# Fitting a nanobody to the strands of a UPF0102 protein

The target is the UPF0102 protein CMI26_00155 from an Opitutae bacterium: MALKSWLDQTLLQRFIESIYWRIIGLSNDANRAERGRYGEWLSCRFLKGKGYYVLFANWRNPKDRRDEIDLICKDKEVLVFVEVRARSTSSLVSGYDSLTPRKRRALLRACKSYLNQRKQRPKHFRLDIIEVDLPAGTEGKPEIFHHENIALFPHRFH

The starting nanobody, numbered sequentially along its chain, is: QVQLVESGGGLVQAGDSLRLACAASGITLGTASVGWFRQAPGKEREYIARISYSDGRAYYADSVKGRYTISRDNAKNTAYLQMNSLKPEDTANYYCAARPPSSNPTYGGFSAYWGQGTQVTVSS

Structure prediction before any mutation:
């Protein structure tokens, strides 16, 4: 199978997946990867509904592919980096959720890489987190919790 | 400040009913997802029921389906858990929790708001 043919099959599968999600929702037997993609898809739609302009979904640094950002958006003149966390309803309330020091360092590095690759650094930017609760089966609709302006950037970086 | 205060716990006999209340201040429960959880001694905290902000409907864990009813009185800013046909296995500390759909945390973390709990003890 040629690489181009394999990529075309993947793009077709993502397209079919999005149609399925729009009509039916998330499959009851979805694995962790599909649940993550669904959460990101829902978050993108949610932010567009709030009037955000989505610049990138699943951005990867062309110079270092380990740098990745789930969504990059604009809220009016503010550049918004978005980390999406998909969760089951039962895990929603098991404890306090925060970014681990490792995840914070990875996000900071990725966001700095994006900012440094702009011809002109945006004056205003922030990190938001979206939690997406994904209930099993017919146990209700997904729920989105939007946490704006999570502390990530050192004060002097602005 | 957000505060959730559970009440209505106590000692009852198997087969009895009990109604728990969760009074909220600093948050409007009518616009949040509200849930009930319990923790028996030596066990992990267990989800019981919720009212989702997204559709306004109630949902239940299988262990309590048909016996428990969650409700909310928006005028009193209070959520309730009606527990019927209680069993000794229902003995636990019962907590309510609430999550608003949007927040602006100042210290880089985020979580649901929790009450302190109310004890329910069901004797055989």
């Amino acid at each position: 199978m040629a690489l181009k043919s394999w990529l075309d099959q993947t793009l077709l599968q993502r397209f079919i997946e999005s149609i399925y999600w729009r009509i039916i929702g998330l499959s009851n037997d979805a694995n962790r990867a599909e649940r993550g993609r669904y959460g990101e898809w829902l978050s993108c739609r949610f932010l567009k509904g709030k009037g955000y302009y989505v610049l990138f979904a699943n951005w990867r640094n062309p110079k270092d592919r380990r740098d990745e950002i789930d969504l990059i958006c604009k809220d009016k003149e503010v550049l918004v980096f978005v980390e999406v966390r998909a969760r089951s309803t039962s895990s929603l309330v098991s404890g306090y959720d925060s970014l681990t020091p490792r995840k914070r360092r990875a996000l900071l590095r990725a966001c700095k890489s994006y900012l440094n690759q702009r011809k002109q650094r945006p004056k205003h930017f922030r990190l938001d987190i979206i939690e997406v609760d994904l209930p099993a089966g017919t146990e209700g609709k997904p729920e989105i919790f939007h946490h704006e302006n999570i502390a990530l950037f050192p004060h002097r970086f602005h | 400040q957000v505060q959730l205060v559970e009440s209505g716990g106590g000692l009852v006999q198997a087969g009895d009913s009990l109604r728990l209340a969760c009074a909220a201040s600093g948050i409007t429960l009518g616009t949040a997802s509200v849930g009930w959880f319990r923790q028996a001694p030596g066990k992990e905290r267990e989800y019981i029921a919720r009212i989702s902000y997204s559709d306004g409907r109630a949902y239940y864990a299988d262990s309590v389906k048909g016996r428990y009813t969650i409700s909310r009185d928006n005028a009193k800013n209070t959520a309730y858990l009606q527990m019927n046909s209680l069993k000794p296995e229902d003995t636990a500390n019962y907590y309510c929790a609430a999550r608003p759909p949007s927040s602006n945390p100042t210290y880089g973390g985020f979580s649901a708001y929790w009450g302190q709990g109310t004890q329910v003890t069901v004797s055989s």

The site centers on the target strand running from E143 to E148. The nanobody's CDR2 loop meets the E143 end, while CDR3 pairs backbone to backbone with H146 and E148. Beside the strand, the target offers hydrophobic L92 and V93 and acidic E131 and D133. All structures and binding outcomes here are computed, with no experiment behind them.

Each round mutates the template, meaning the best nanobody so far.

## CDR3 and the central strand

Round 1 tries S52D+S102T+S103A, and predicted affinity decreases sharply. In the template, S52 rests against target E143, S102 hydrogen-bonds to the backbone of target H146, and S103 bonds to target H147. The variant cannot be placed reliably. Aspartate may repel E143, and alanine has no hydroxyl to offer H147, but their effects cannot be separated.

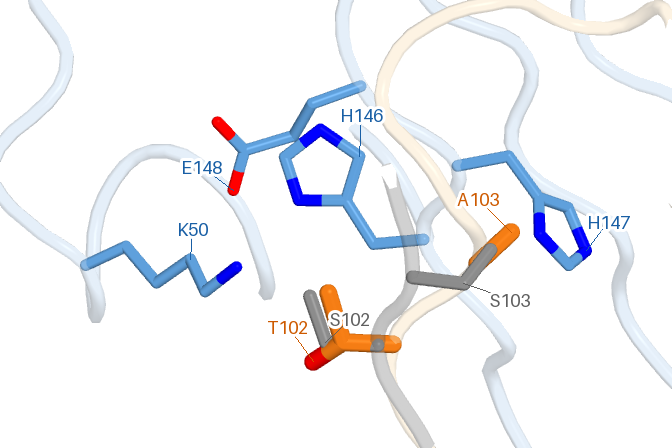
S103A and S102T, overlaid on the template's pose, with old side chains gray, new ones orange, and target K50, H146, H147 and E148 blue. Only one of the repeated predictions is pictured each time, with dashes for its possible hydrogen bonds; the discussion ignores those that don't recur across predictions.

With S103R+F110L, round 2 is expected to give a weaker binder. S103 makes backbone hydrogen bonds with target H146 and E148, whereas the arginine only grazes the strand. F110 lies against target D97, I129 and H147, and the smaller leucine keeps just H147. Nanobody S33 also loses its packing against target F145, suggesting that the loosening spreads beyond CDR3.

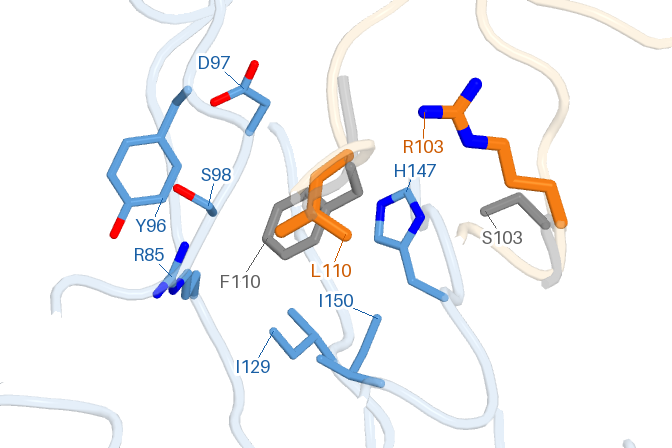
F110L and S103R, with target residues including D97, I129 and H147.

Round 3 introduces S33L+R99W+P100M, bringing a large decrease in predicted affinity. The template's R99 forms salt bridges with target E131 and D133, its S33 hydrogen-bonds to target E143, and its P100 brushes target F145. No dependable pose emerges, plausibly because the hydrophobic replacements at 33 and 99 leave those acids without partners.

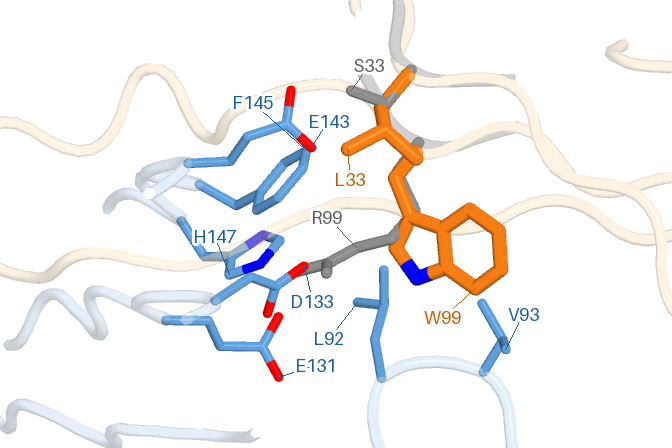
R99W and S33L on the template's pose, near target E131, D133, E143 and F145.

R50N+S103T+F110L, in round 4, is expected to make a much weaker binder. Nanobody R50 reaches the backbone of target E139, a distance asparagine may be too short to span. The other mutations alter two residues that meet target H147. With the variant's position uncertain, the trouble could lie in either loop.

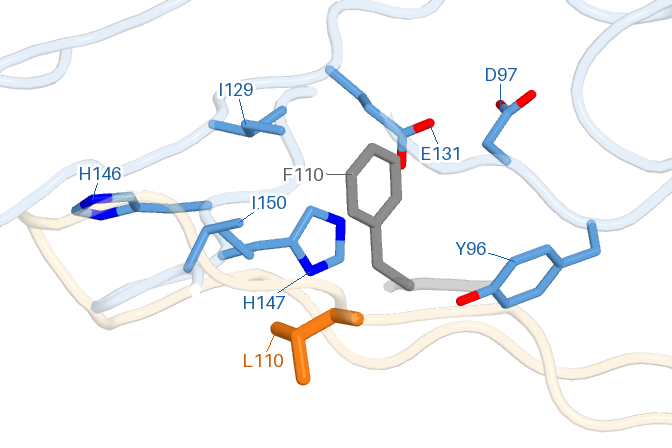
F110L overlaid on the template's pose, beside target Y96, D97, I129 and H147.

## The CDR2 tyrosines and the acidic patch

In round 5, Y53F+Y59F+S111G decreases predicted affinity steeply. Nanobody Y53 hydrogen-bonds to the backbone of target I144, Y59 lies over target E139 and G140, and S111 skims target D97. Phenylalanine keeps each ring but drops its hydroxyl. Losing the bond to I144 is one possible cause, though there is no trustworthy pose to check.

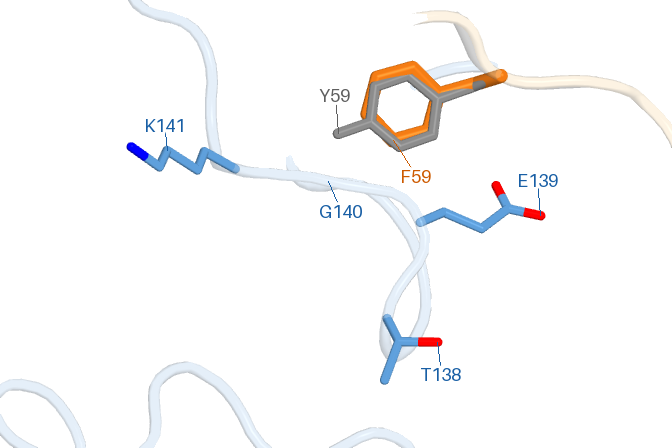
Y59F on the template's pose, against the target stretch from T138 to K141.

Round 6 combines R99Q+S103P+P105S, and a far weaker binder is expected. Glutamine lacks the charge that R99 brings to target E131 and D133. Proline at 103 has no backbone NH for strand pairing, and serine replaces a ring that touches target H147 and I150. Any of these might explain why the model finds no convincing fit.

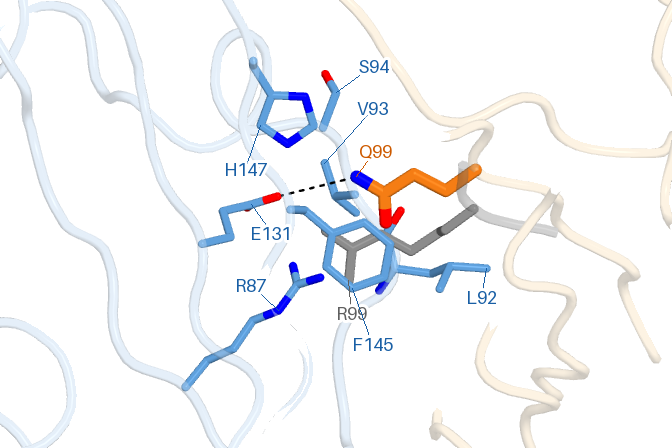
R99Q among target R87, L92, E131 and F145.

For S33H+R99Y+P101K in round 7, predicted affinity falls a long way. The new contacts are uncertain, but the pattern recalls round 3: a larger residue replaces the serine beside target E143, and an aromatic ring replaces the charge facing target E131. Nanobody P101 holds target H146 through its backbone, which lysine could in principle do too.

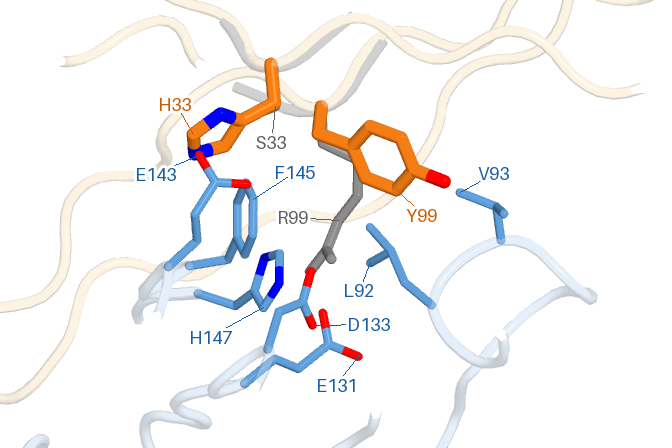
R99Y and S33H superimposed on the template's pose, with target E131, D133, E143 and F145.

## Both ends of the strand

Round 8 tests D55L+S102N+G108S, which is expected to bind much more weakly. Nanobody D55 sits against target K141, so leucine removes a negative charge beside a positive one. Asparagine may not reproduce the bond from S102 to the target's H146 backbone, while G108 has no lasting contact to lose. The variant has no clear placement.

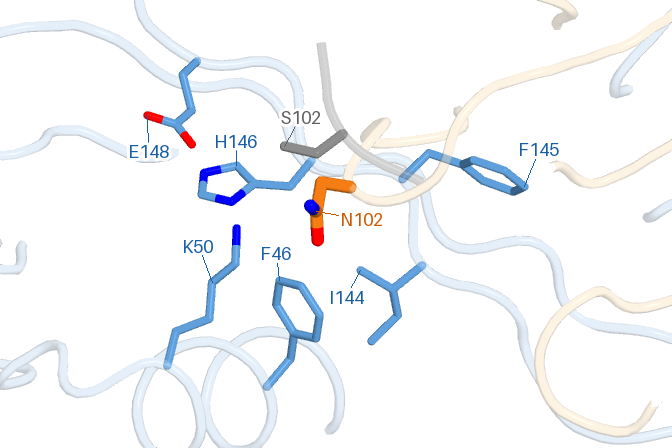
S102N set on the template's pose, near target F46, K50, H146 and E148.

Y53R+N104G+S111D follows in round 9, and predicted affinity decreases greatly. The template's Y53 packs against target E143 and F145, while N104 and S111 only brush target E148 and D97, respectively. No reliable complex results. Losing the flat tyrosine ring could be responsible, as could putting an acid near D97.

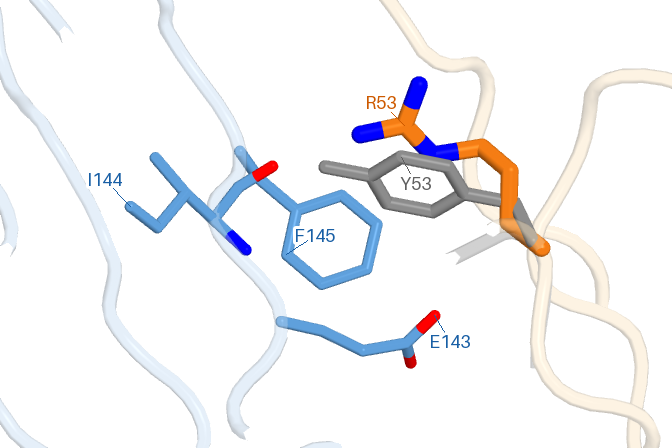
Y53R overlaid on the template's pose, alongside target E143, I144 and F145.

Round 10 brings P101R+S102T+T106R, and predicted affinity increases. R101 keeps the backbone bond to target H146 and adds packing against target F46, despite the nearby positive charge of target K50. T102 trades the serine's bond to H146 for one to K50 and leans on target E148.

Nanobody position 106, previously without a steady partner, now pairs with the backbone of target A151, and nanobody F110 gains contact with target S98. The benefit probably comes from CDR3 engaging more of the surface. All three mutations enter the template.

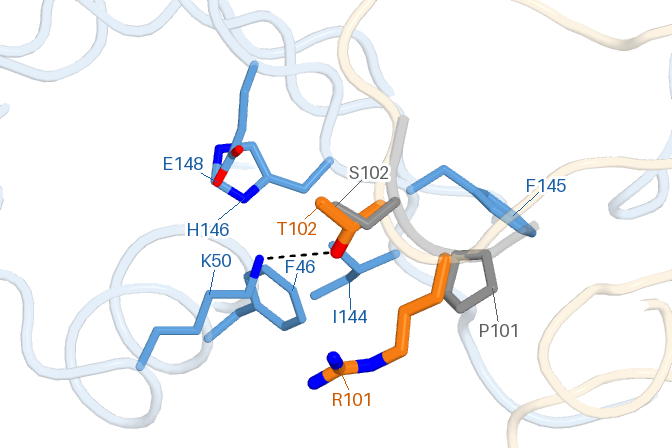
P101R and S102T with target F46, K50, H146 and E148.

In round 11, S52I+P100Y+S103D is expected to yield a far weaker binder. S52 and P100 make only glancing contact with target E143 and F145, but that need not mean there is room for larger residues. Aspartate at 103 also brings a negative charge near target E148. Crowding and repulsion remain guesses, since the pose is unresolved.

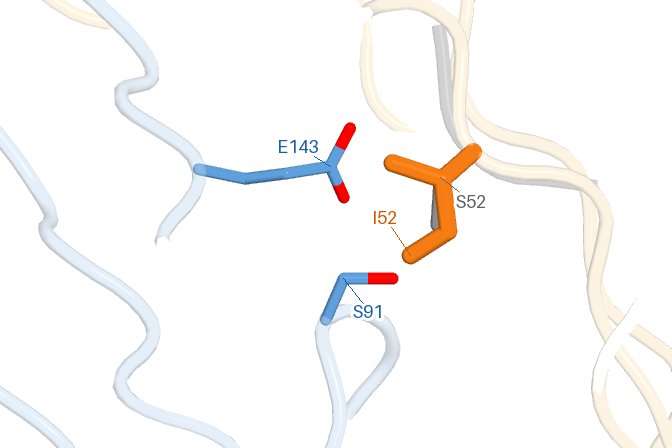
S52I on the template's pose, near target S91 and E143.

Round 12 pairs Y59P+S103A, with a steep drop in predicted affinity. Proline removes the aromatic ring covering target E139 and G140 and may distort the nanobody's own backbone. Alanine again removes a hydroxyl beside target H147. As in round 1, no firm pose appears, but neither round tests S103A alone.

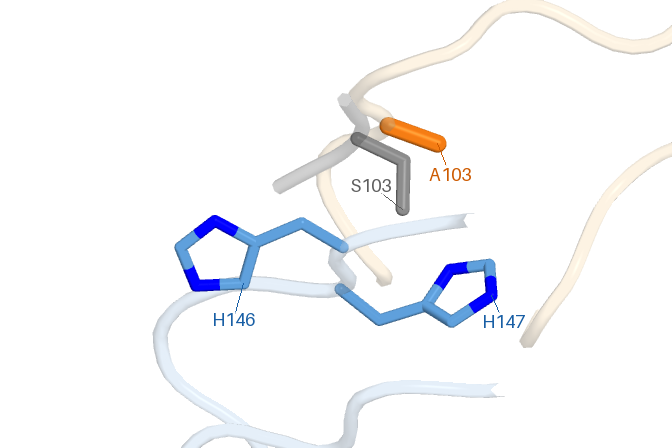
S103A beside target H146 and H147.

## The base and tip of CDR3

R99K+F110L, in round 13, is expected to make a stronger binder. K99 keeps the salt bridge to target E131 and the packing against target L92 and F145. It gives up target D133, but gains a hydrogen bond to target S91 and avoids the arginine's close approach to positively charged target R87.

L110 holds none of the phenylalanine's broad contacts steadily, including those with target I129 and H147. The contacts therefore suggest a better-placed charge at 99, although neither mutation is isolated. Both are carried forward.

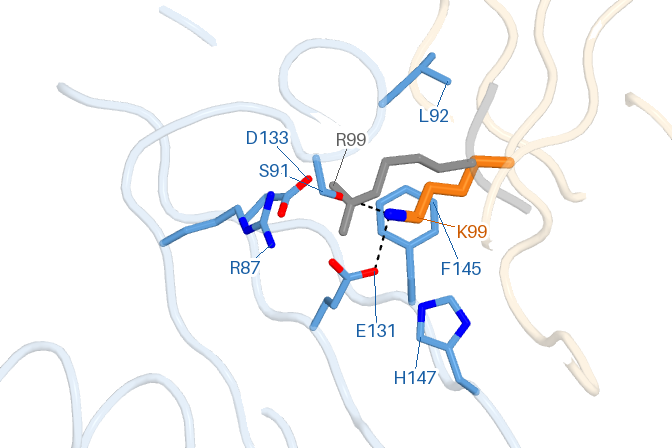
R99K among target R87, S91, L92, E131, D133 and F145.

Round 14 applies S54V+S103R+P105S, and predicted affinity rises. V54 still touches target E143 but loses the serine's hydrogen bonds, and nanobody Y53 lets go of E143 too. R103 preserves the bonds to target H146, H147 and E148. S105, which has the backbone NH that proline lacks, adds a backbone bond to E148.

Nearby, nanobody R106 pairs with target N149, T102 settles against target H146, and L110 finds target Y96. Better strand pairing may outweigh the losses in CDR2. Since R103 hardly reaches the strand in round 2, its fit seems to depend on the surrounding residues. This variant becomes the template.

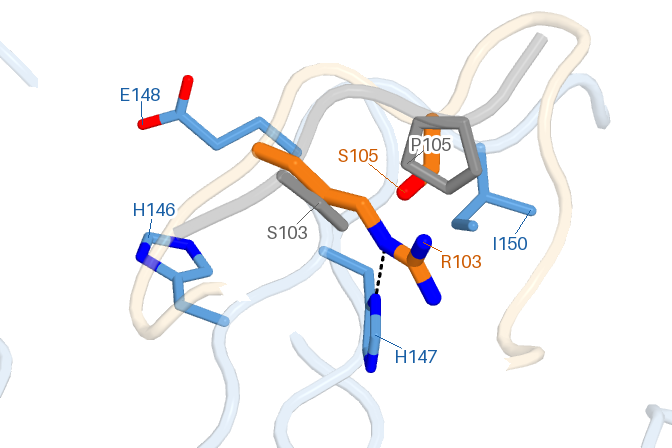
S103R and P105S along target H146, H147, E148 and I150.

## Side chains along the strand

With Y53R+R103P in round 15, predicted affinity decreases sharply. The template's Y53 bonds to the backbone of target I144 and nestles against I144 and F145, while its R103 pairs with target H146 and E148. The variant cannot be positioned with confidence. Removing a ring at one end of the strand and a backbone donor at the other may loosen both.

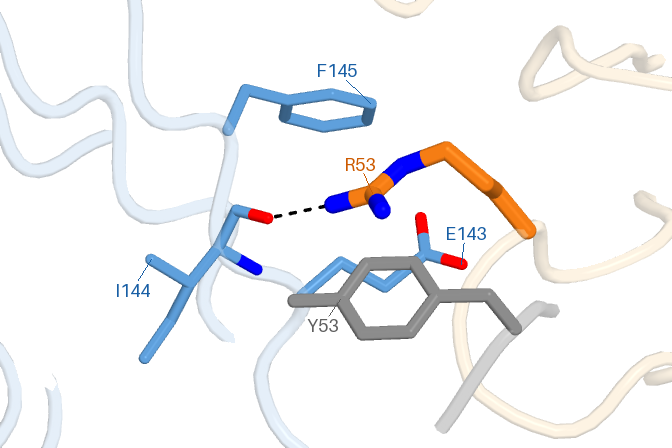
Y53R next to target E143, I144 and F145.

Round 16 tries Y59V+N104Q+S105M, and the expected result is a much weaker binder. Valine probably cannot cover target E139 and G140 as tyrosine does. Methionine may crowd the spot where S105 meets target H147 and E148, whereas N104 has only faint contacts to lose. No credible pose is available to distinguish these effects.

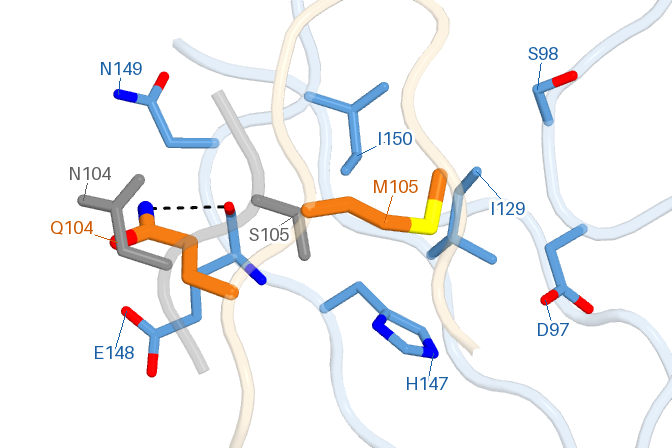
S105M and N104Q, with target residues including H147, E148, N149 and I150.

In round 17, S52T+Y53K+Y59N causes a large decrease in predicted affinity. CDR2 loses the rings that lie against target F145 and E139, and the serine now bonded to target E143 gains a methyl group. The modelled complex is unreliable, perhaps because lysine and asparagine cannot replace that aromatic packing.

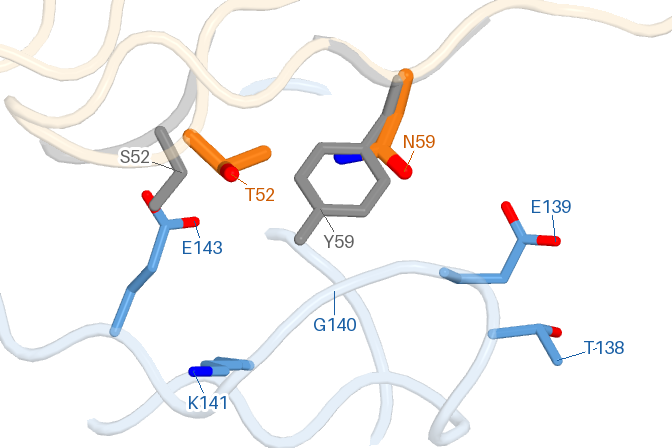
Y59N and S52T overlaid on the template's pose, near target E139, G140 and E143.

Round 18 makes T102M+R103K, and predicted affinity decreases. Methionine touches target K50, H146 and E148 but loses the threonine's hydrogen bond to K50. K103 keeps the backbone pairing yet loses the bond to target H147, which nanobody S105 picks up. Nanobody L110 also slips off target Y96. The new contacts apparently fail to repay these losses, and the template stays.

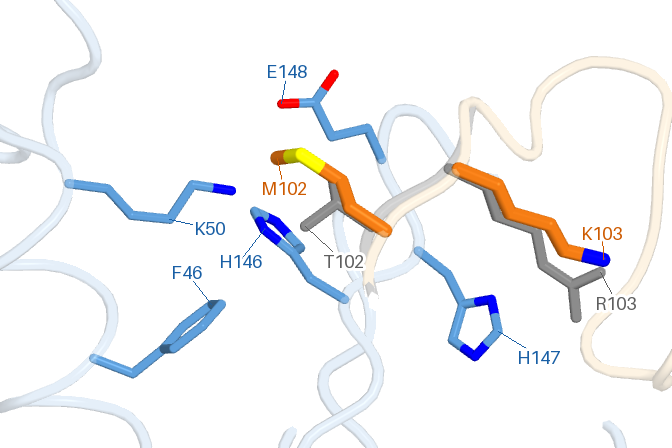
T102M and R103K with target K50, H146, H147 and E148.

## The whole interface

The best design is the one from round 14, carrying S54V+R99K+P101R+S102T+S103R+P105S+T106R+F110L. It is expected to be a far stronger binder than the starting nanobody, and its interface is modelled with confidence.

Its sequence is: QVQLVESGGGLVQAGDSLRLACAASGITLGTASVGWFRQAPGKEREYIARISYVDGRAYYADSVKGRYTISRDNAKNTAYLQMNSLKPEDTANYYCAAKPRTRNSRYGGLSAYWGQGTQVTVSS

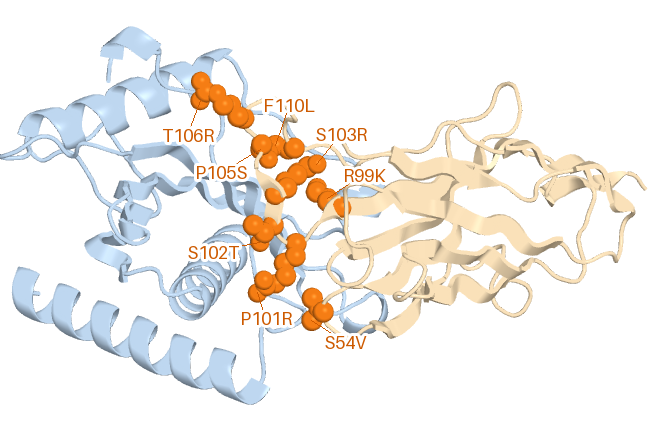
The final complex, with the target pale blue, the nanobody pale orange, and side chains that differ from the start as orange spheres.

The predictions favor a CDR3 that follows the target's backbone, with nanobody positions 101, 103, 105 and 106 pairing with target H146, E148 and N149. Along that stretch, the favored design has a long side chain at 101 against target F46, a hydroxyl at 102 for target K50, and a small serine at 105. Position 103 should bond to target H147, as serine does and arginine can in a suitable loop. At 99, the predictions favor a positive charge facing target E131, with lysine also reaching target S91.

Around this core, they favor keeping the nanobody's small, polar S33 and S52 beside target E143, its tyrosines at 53 and 59, and R50 against the backbone of target E139. Hydrophobic packing completes the interface, with nanobody F37 and Y47 on target V93, and L110 on target Y96, I129 and H147.

Every round changes several residues, so the warnings apply to combinations. The designs predicted to fare worst include all those that remove the charge at nanobody position 99, enlarge S33 or S52, replace Y53 or Y59, or put proline at 103.